The target is a putative pre-16S rRNA nuclease from Bacteroidota.

Target sequence: MARILAIDYGTKRCGIAVTDPLQIIAGGLTTVPTAELLPFLENYLAEEAVETIVVGQPFHLDGTPAQLTPQIRGLVRQLKRRFPQVHIALQDERLSSEEAKKVILASGAKKKKRRDKALVDKVSAAIILQDYLTTLRNEP

Starting minibinder sequence: MNLKKVLKAAEKQIKIFFEKGGKLTEEQVERFREMVKNFKGGYYPNPDDAALTLLAVFIRELMQ

Predicted complex (target, then binder):
């Protein structure tokens, strides 16, 4: 098996999470400036086997899908062009940033860490990835 | 290489969690430790953050 990688795409920063090679555990990897996202992916995929990249997509609070932004649509197009052997999936990121803040607090993190935007981005990406793994386990 | 640093950070995060009144059974602690040992995400620029994100995901899963 190969890893699954998730991206919490933002205008300034992207949170990155990955699974282990057996796709059991989702964990935050790093946060990168958005301009450096594609170089980061090129380097990471050169060293690690990744079969799927999951991009978070916005949903409304009522659970309906929001329209993909031009930035997310462009990202998906670029990923398909640059990594044609990698499957590109979309995952609901509804409230993932708010949930990230809640679980960071619940984990006992100190005030400085709770305010760390890069940490929030990494945990948000990990939540997106954890939810994607749950979807895979629940689908035939 | 970097795994030893993440494992050390994970023990630190467990201790902080307990100090803040968190509760995990011995079985859950061992499950979390195995989760960290098996998490092979490559380079970790910040092992403390890696350990914290893994604990956060683990706690979220328990709360569900």
């Amino acid at each position: 098996m190969a890893r699954i990688l998730a991206i919490d795409y933002g205008t300034k920063r992207c949170g990155i999470a990955v699974t282990d090679p057996l796709q059991i555990i989702a964990g935050g990897l790093t946060t990168v400036p958005t301009a450096e996202l594609l170089p980061f992916l090129e380097n990471y995929l050169a060293e690690e086997a990744v079969e799927t990249i999951v991009v978070g997509q916005p949903f409304h609070l009522d659970g309906t899908p929001a329209q993909l932004t031009p930035q997310i649509r462009g990202l998906v197009r670029q990923l398909k062009r640059r990594f044609p052997q990698v499957h590109i999936a979309l995952q609901d990121e509804r409230l993932s940033s708010e949930e990230a803040k809640k679980v960071i607090l619940a984990s006992g993190a100190k005030k400085k860490k709770r305010r760390d935007k890069a940490l929030v981005d990494k945990v948000s990406a990990a939540i997106i990835l954890q939810d994607y793994l749950t979807t895979l386990r629940n689908e035939p | 290489m970097n795994l030893k640093k993440v494992l050390k950070a994970a023990e630190k995060q467990i201790k902080i969690f307990f100090e803040k009144g968190g509760k995990l059974t011995e079985e859950q602690v061992e499950r979390f430790r195995e989760m960290v040992k098996n998490f092979k995400g490559g380079y970790y620029p910040n092992p403390d953050d890696a350990a914290l994100t893994l604990l956060a995901v683990f706690i979220r899963e328990l709360m569900q």

All structures and outcomes here are computed predictions, and none has been tested by experiment.

## Candidate 1

Problem: Is the binder's Glu61Gln variant predicted to outperform the template, meaning the best design so far, at binding?

Solution: No, they perform alike in the prediction. Glu61, in the binder's third helix, only grazes target Gln130 and Arg137, and glutamine just brushes Gln130. The charge seems to matter little in this setting. The starting design remains the template.

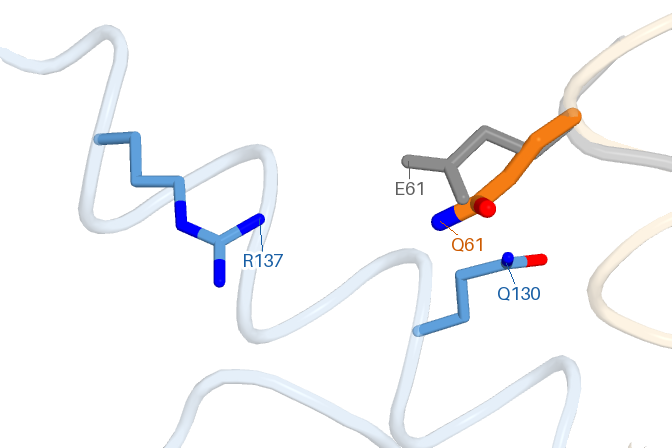
Glu61Gln, with the old side chain in gray, the new one in orange, and target Gln130 and Arg137 in blue. Here and below, any dashes link polar atoms that lie close in one sampled model; the description keeps to bonds found in a majority of the models.

## Candidate 2

Problem: Rate Gly41Asn for predicted binding: helps, hurts, or neutral?

Solution: It hurts badly. Gly41, in a binder loop, makes a backbone hydrogen bond to target Tyr44. With asparagine there, no reliable bound arrangement emerges. Glycine fits tight spaces and allows unusual backbone angles, and this loop may need either property.

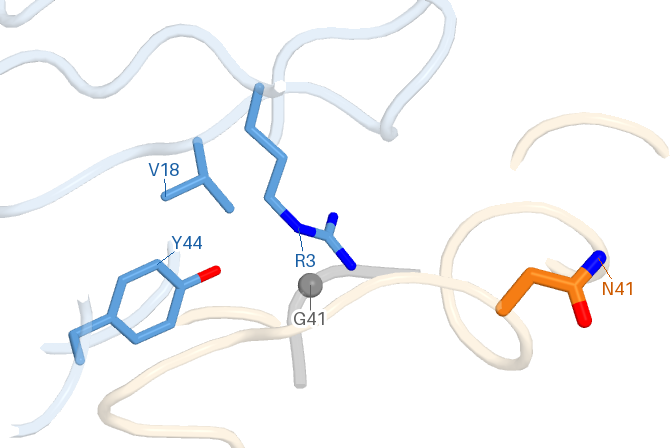
Gly41Asn, overlaid on the template's pose, with target Arg3, Val18 and Tyr44.

## Candidate 3

Problem: By your best estimate, does Lys40Asn strengthen, weaken or preserve binding?

Solution: It preserves it, by the computed estimate. Binder loop residue 40 hydrogen-bonds to target Arg3 through the backbone both before and after, which probably explains why the side chain can change. The template keeps lysine.

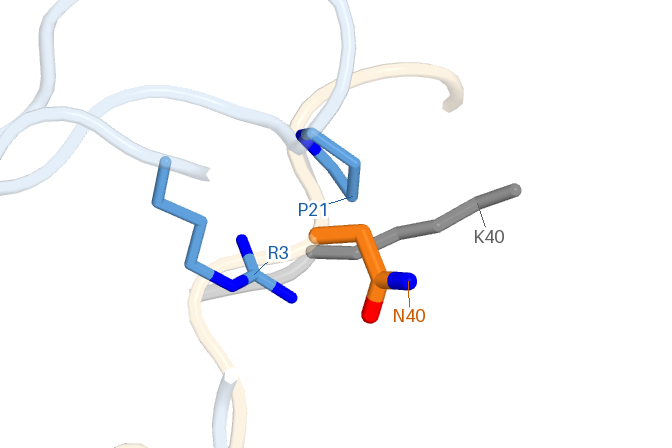
Lys40Asn with target Arg3 and Pro21.

## Candidate 4

Problem: Say whether Thr53Phe raises predicted binding.

Solution: It doesn't; it lowers it sharply. Thr53, in the binder's third helix, hydrogen-bonds to the backbone of target Gly28 and rests against Gly28 and Val123. The variant cannot be placed with confidence. Phenylalanine lacks the hydroxyl, and its ring is probably too large for so close a fit.

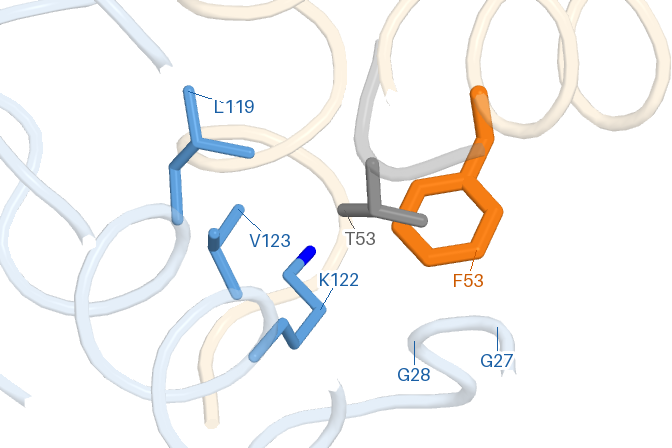
Thr53Phe, overlaid on the template's pose, with target Gly28, Lys122 and Val123.

## Candidate 5

Problem: Evaluate Gly41Leu: is it modelled as a better, worse or equivalent binder?

Solution: A far worse one. The template's backbone hydrogen bond to target Tyr44 gives way to an uncertain complex. Since polar asparagine and nonpolar leucine both fail in this binder loop, the likely trouble is the loss of glycine itself.

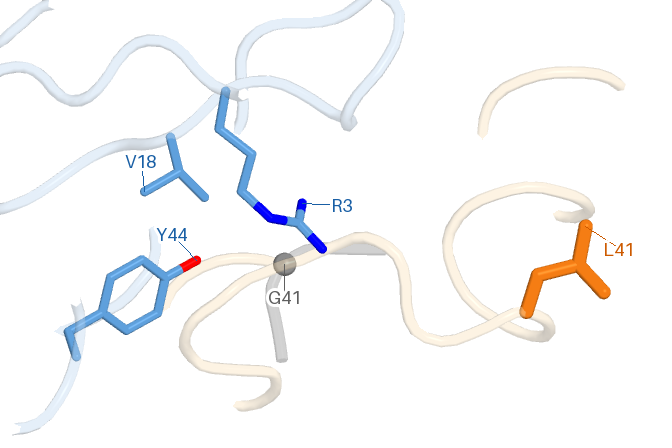
Gly41Leu, overlaid on the template's pose, with target Arg3, Val18 and Tyr44.

## Candidate 6

Problem: Is Ala50Pro expected to improve recognition of the target?

Solution: No, predicted recognition worsens greatly. Ala50, in the binder's third helix, lightly touches target Gly28, while the proline variant finds no convincing placement. Proline restricts the backbone and lacks an amide hydrogen, so it may distort this part of the helix.

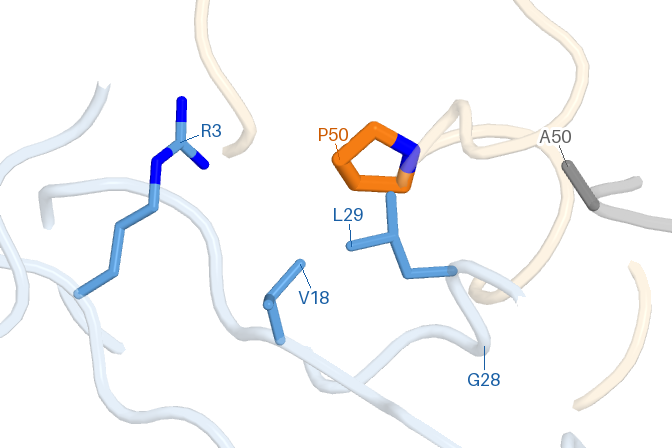
Ala50Pro, overlaid on the template's pose, with target Gly28 and Leu29.

## Candidate 7

Problem: Does the Ile16Leu variant outperform the template in modelled binding?

Solution: No, they perform alike. Ile16, in the binder's first helix, lies against target Gly108, whereas leucine only skims Gly108 and Lys110. Loosening this contact appears to cost little, and the template is unchanged.

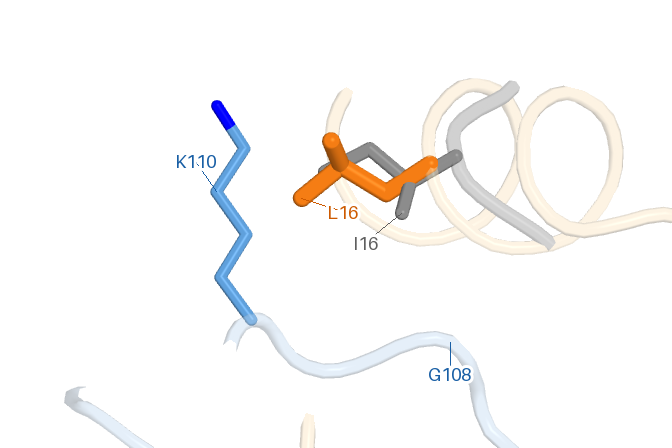
Ile16Leu with target Gly108 and Lys110.

## Candidate 8

Problem: Rate the computed effect of Phe17Asp: helps, hurts, or neutral?

Solution: It hurts. Phe17, in the binder's first helix, covers target Ala106 and Ser107, but aspartate makes no lasting contact. Binder Ile16 and Lys20 also leave target Gly108, and binder Lys40 loses its bond to target Arg3, although binder Thr53 gains contact with target Lys122. A short, charged group probably cannot replace the ring's broad packing surface.

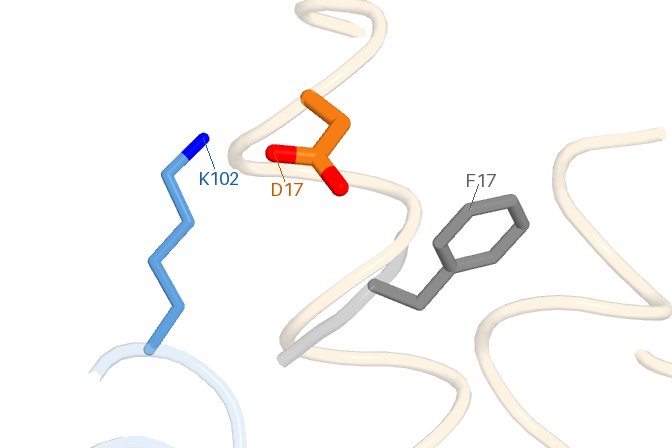
Phe17Asp, with the template overlaid on the variant's pose, near target Lys102.

## Candidate 9

Problem: Would you estimate that Val57Met strengthens, weakens or preserves binding?

Solution: It strengthens it, by this prediction. Val57, in the binder's third helix, touches target Gln130 and makes a backbone hydrogen bond to it. Methionine keeps these contacts and also reaches target Ala126 and Ile127, suggesting that its longer, flexible chain fills nonpolar space beyond valine's reach.

Elsewhere, binder Glu61 gains a salt bridge to target Arg137 and binder Phe39 meets target Asp20, while some packing on target Ala106, Gly108 and Ala109 is lost. This candidate becomes the template.

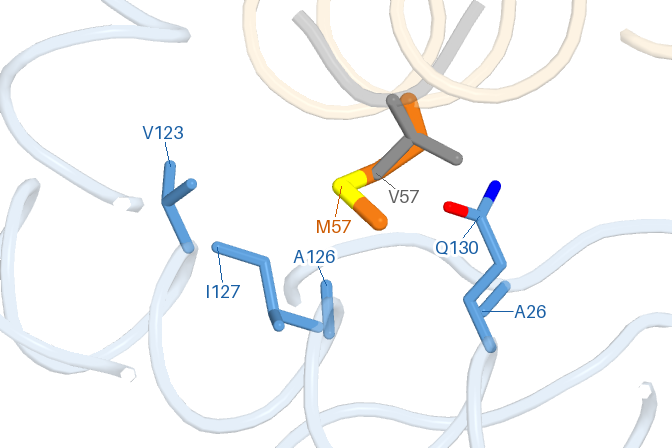
Val57Met with target Ala126, Ile127 and Gln130.

## Candidate 10

Problem: Say whether Phe39Leu raises modelled binding.

Solution: It doesn't; it lowers it greatly. Phe39, in the binder's second helix, spreads across target Val18, Thr19, Asp20, Ile25 and Gly27. Leucine holds no stable contact, and the binder docks differently. Nonpolar character alone seems insufficient without the ring's size and flat shape.

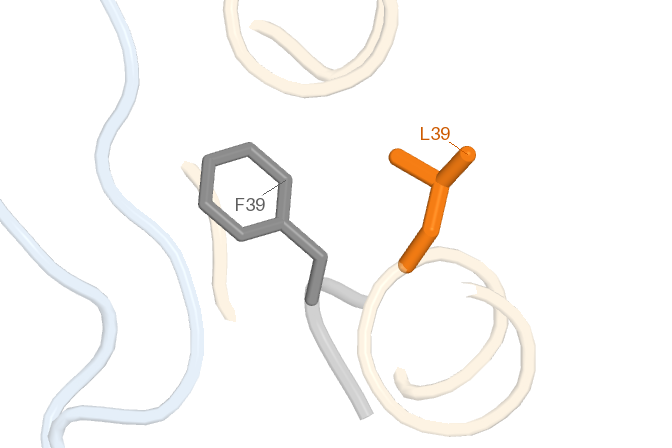
Phe39Leu, with the template overlaid on the variant's pose and no target residue near enough to draw.

## Candidate 11

Problem: Evaluate Gln64Phe: better, worse or equivalent as a predicted binder?

Solution: Worse. Gln64, at the binder's C terminus, brushes target Gln130 and Asp131, while phenylalanine merely grazes target Glu99. Binder Glu61 trades its salt bridge with target Arg137 for a hydrogen bond to target Gln130. That exchange, or a greasy ring left among polar groups, may account for the decline.

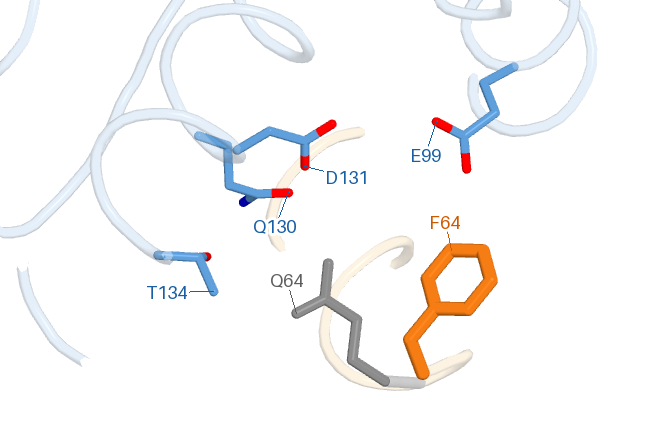
Gln64Phe with target Glu99, Gln130 and Asp131.

## Candidate 12

Problem: Does Leu54Phe confer improved recognition in the prediction?

Solution: No; predicted recognition is essentially unaffected. Leu54, in the binder's third helix, sits against target Ile25 and Gly27. Phenylalanine retains only Gly27, and binder Glu61 adds a hydrogen bond to target Gln130. A larger nonpolar group seems tolerated, but the template keeps leucine.

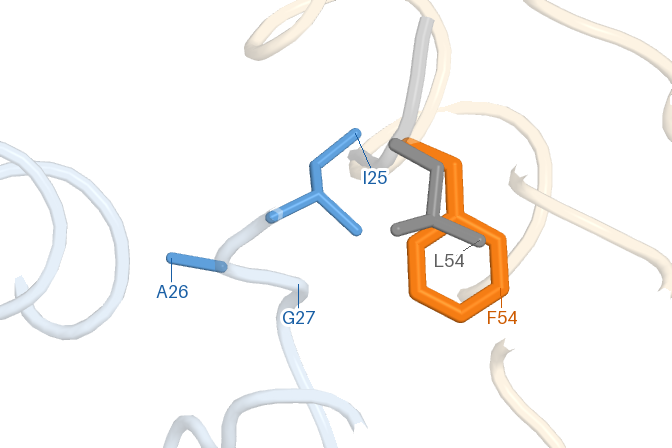
Leu54Phe with target Ile25, Ala26 and Gly27.

## Candidate 13

Problem: Is the Phe58Tyr variant expected to outperform the template at binding?

Solution: No, it is predicted to underperform by a wide margin. Phe58, in the binder's third helix, makes only glancing contact with target Ile25, yet tyrosine leaves the docking uncertain. So slight a contact does not explain the result. Perhaps the added hydroxyl is buried without a hydrogen-bond partner.

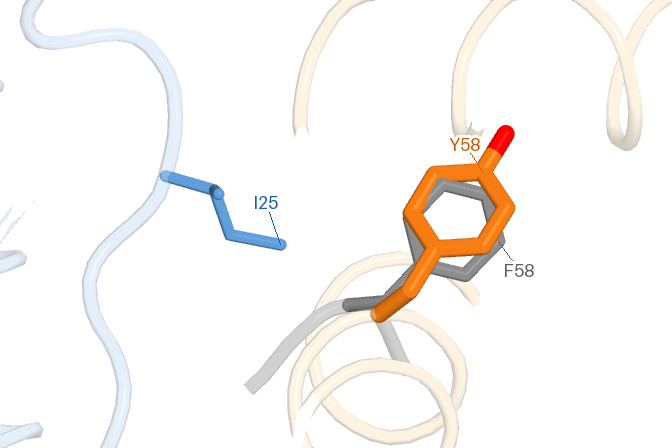
Phe58Tyr, overlaid on the template's pose, with target Ile25.

## Candidate 14

Problem: Rate Ala50Leu for modelled binding: helps, hurts, or neutral?

Solution: It helps greatly. Where alanine in the binder's third helix only skims target Gly28, leucine settles against target Gly27. Glycines leave a strand's backbone exposed, and a longer nonpolar side chain can plausibly cover it.

Binder Asn38 also meets target Asp20, binder Tyr43 gains a backbone hydrogen bond to target Glu48, and binder Tyr44 hydrogen-bonds to target Arg3, though binder Arg60 leaves target Val103. Part of the benefit may therefore be indirect. Leu50 joins Met57 in the template.

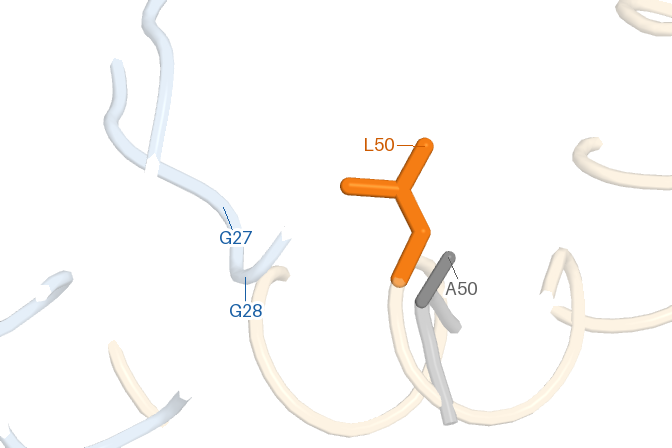
Ala50Leu with target Gly27 and Gly28.

## Candidate 15

Problem: What is your best estimate: does Leu54Asp strengthen, weaken or preserve binding?

Solution: It weakens it severely, by the computed estimate. Binder Leu54 covers target Ile25 and Gly27, and with aspartate no dependable complex is found. As phenylalanine is accepted here, the likely cause is a charge placed where nonpolar packing is needed.

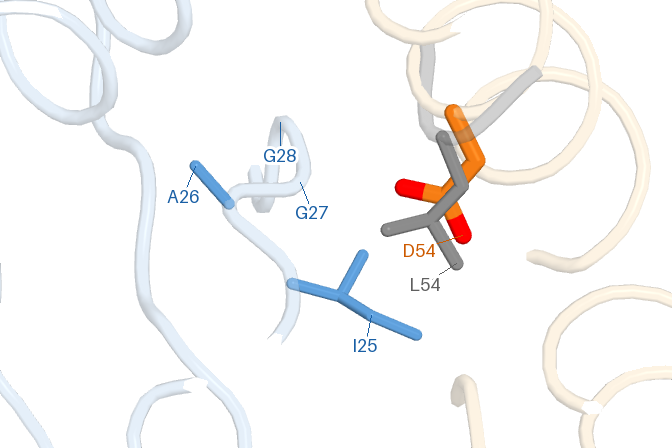
Leu54Asp, overlaid on the template's pose, with target Ile25, Ala26 and Gly27.

## Candidate 16

Problem: Say whether Leu50Val raises predicted binding.

Solution: It doesn't; predicted binding is about flat. Valine gives up leucine's packing on target Gly27 and just brushes Gly28 and Leu29. The contacts that binder Asn38, Tyr43 and Tyr44 gain with leucine disappear. However, both tyrosines now lean on target Leu29, and binder Tyr43 also meets target Phe40, which may compensate. The template keeps leucine.

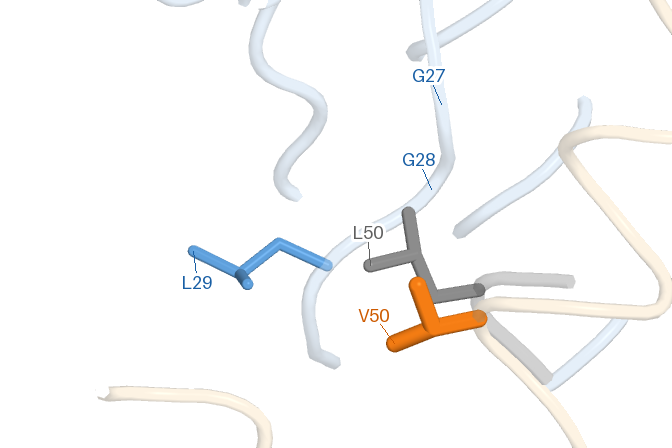
Leu50Val with target Gly27, Gly28 and Leu29.

## Candidate 17

Problem: Evaluate Phe39His: is it computed to be a better, worse or equivalent binder?

Solution: A much worse one. In this template, binder Phe39 lies on target Val18, Thr19 and Asp20 and makes a backbone hydrogen bond to target Arg3. Histidine only grazes target Val18 and Gly27. Nearby contacts with target Ile24, Asp20 and Glu48 vanish, and new packing by the binder's third helix apparently cannot offset the loss. Together with Phe39Leu, this suggests that the site needs a large, nonpolar ring.

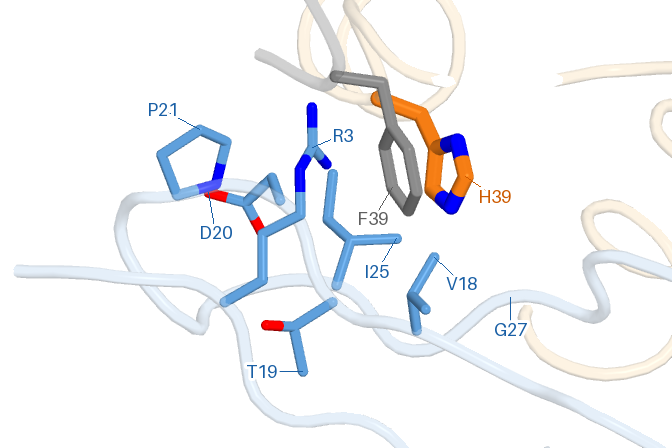
Phe39His with target Arg3, Val18, Thr19, Asp20 and Gly27.

## What the predictions favor

The best design carries Val57Met and Ala50Leu. It is predicted to bind far better than the starting design, with a confidently modelled interface.

Final sequence: MNLKKVLKAAEKQIKIFFEKGGKLTEEQVERFREMVKNFKGGYYPNPDDLALTLLAMFIRELMQ

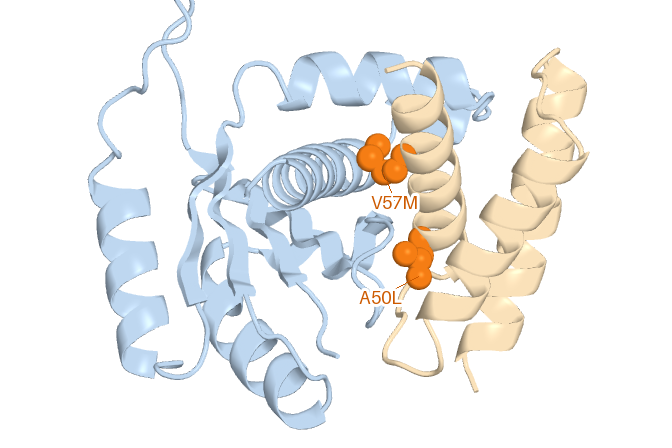
The whole final complex, with the target in pale blue, the binder in pale orange, and binder Leu50 and Met57 as orange spheres.

The predictions favor a binder whose third helix covers both the target's Ile25 to Gly28 stretch and the target helix bearing Ala126 and Ile127. On the binder, that means leucine or valine at 50, the small, hydrogen-bonding Thr53, leucine or phenylalanine at 54, and a long nonpolar side chain such as methionine at 57. Binder Phe39 appears to anchor the interface near target Val18, and binder Phe17, Gly41 and Phe58 are also worth keeping.

Modelled salt bridges flank this core, joining binder Asp49 to target Lys113 and Lys122, binder Arg60 to target Glu99 and Asp131, and binder Glu61 to target Arg137. No candidate alters binder positions 49 or 60, so their importance is inferred from contacts alone. Positions 16, 40 and 61 each tolerate a mild change in the starting design.

On the binder, the predictions argue against aspartate at the packing positions 17 and 54, leucine or histidine at 39, replacing glycine at 41, proline at 50, a bulky ring at 53 or 64, and an added hydroxyl at 58.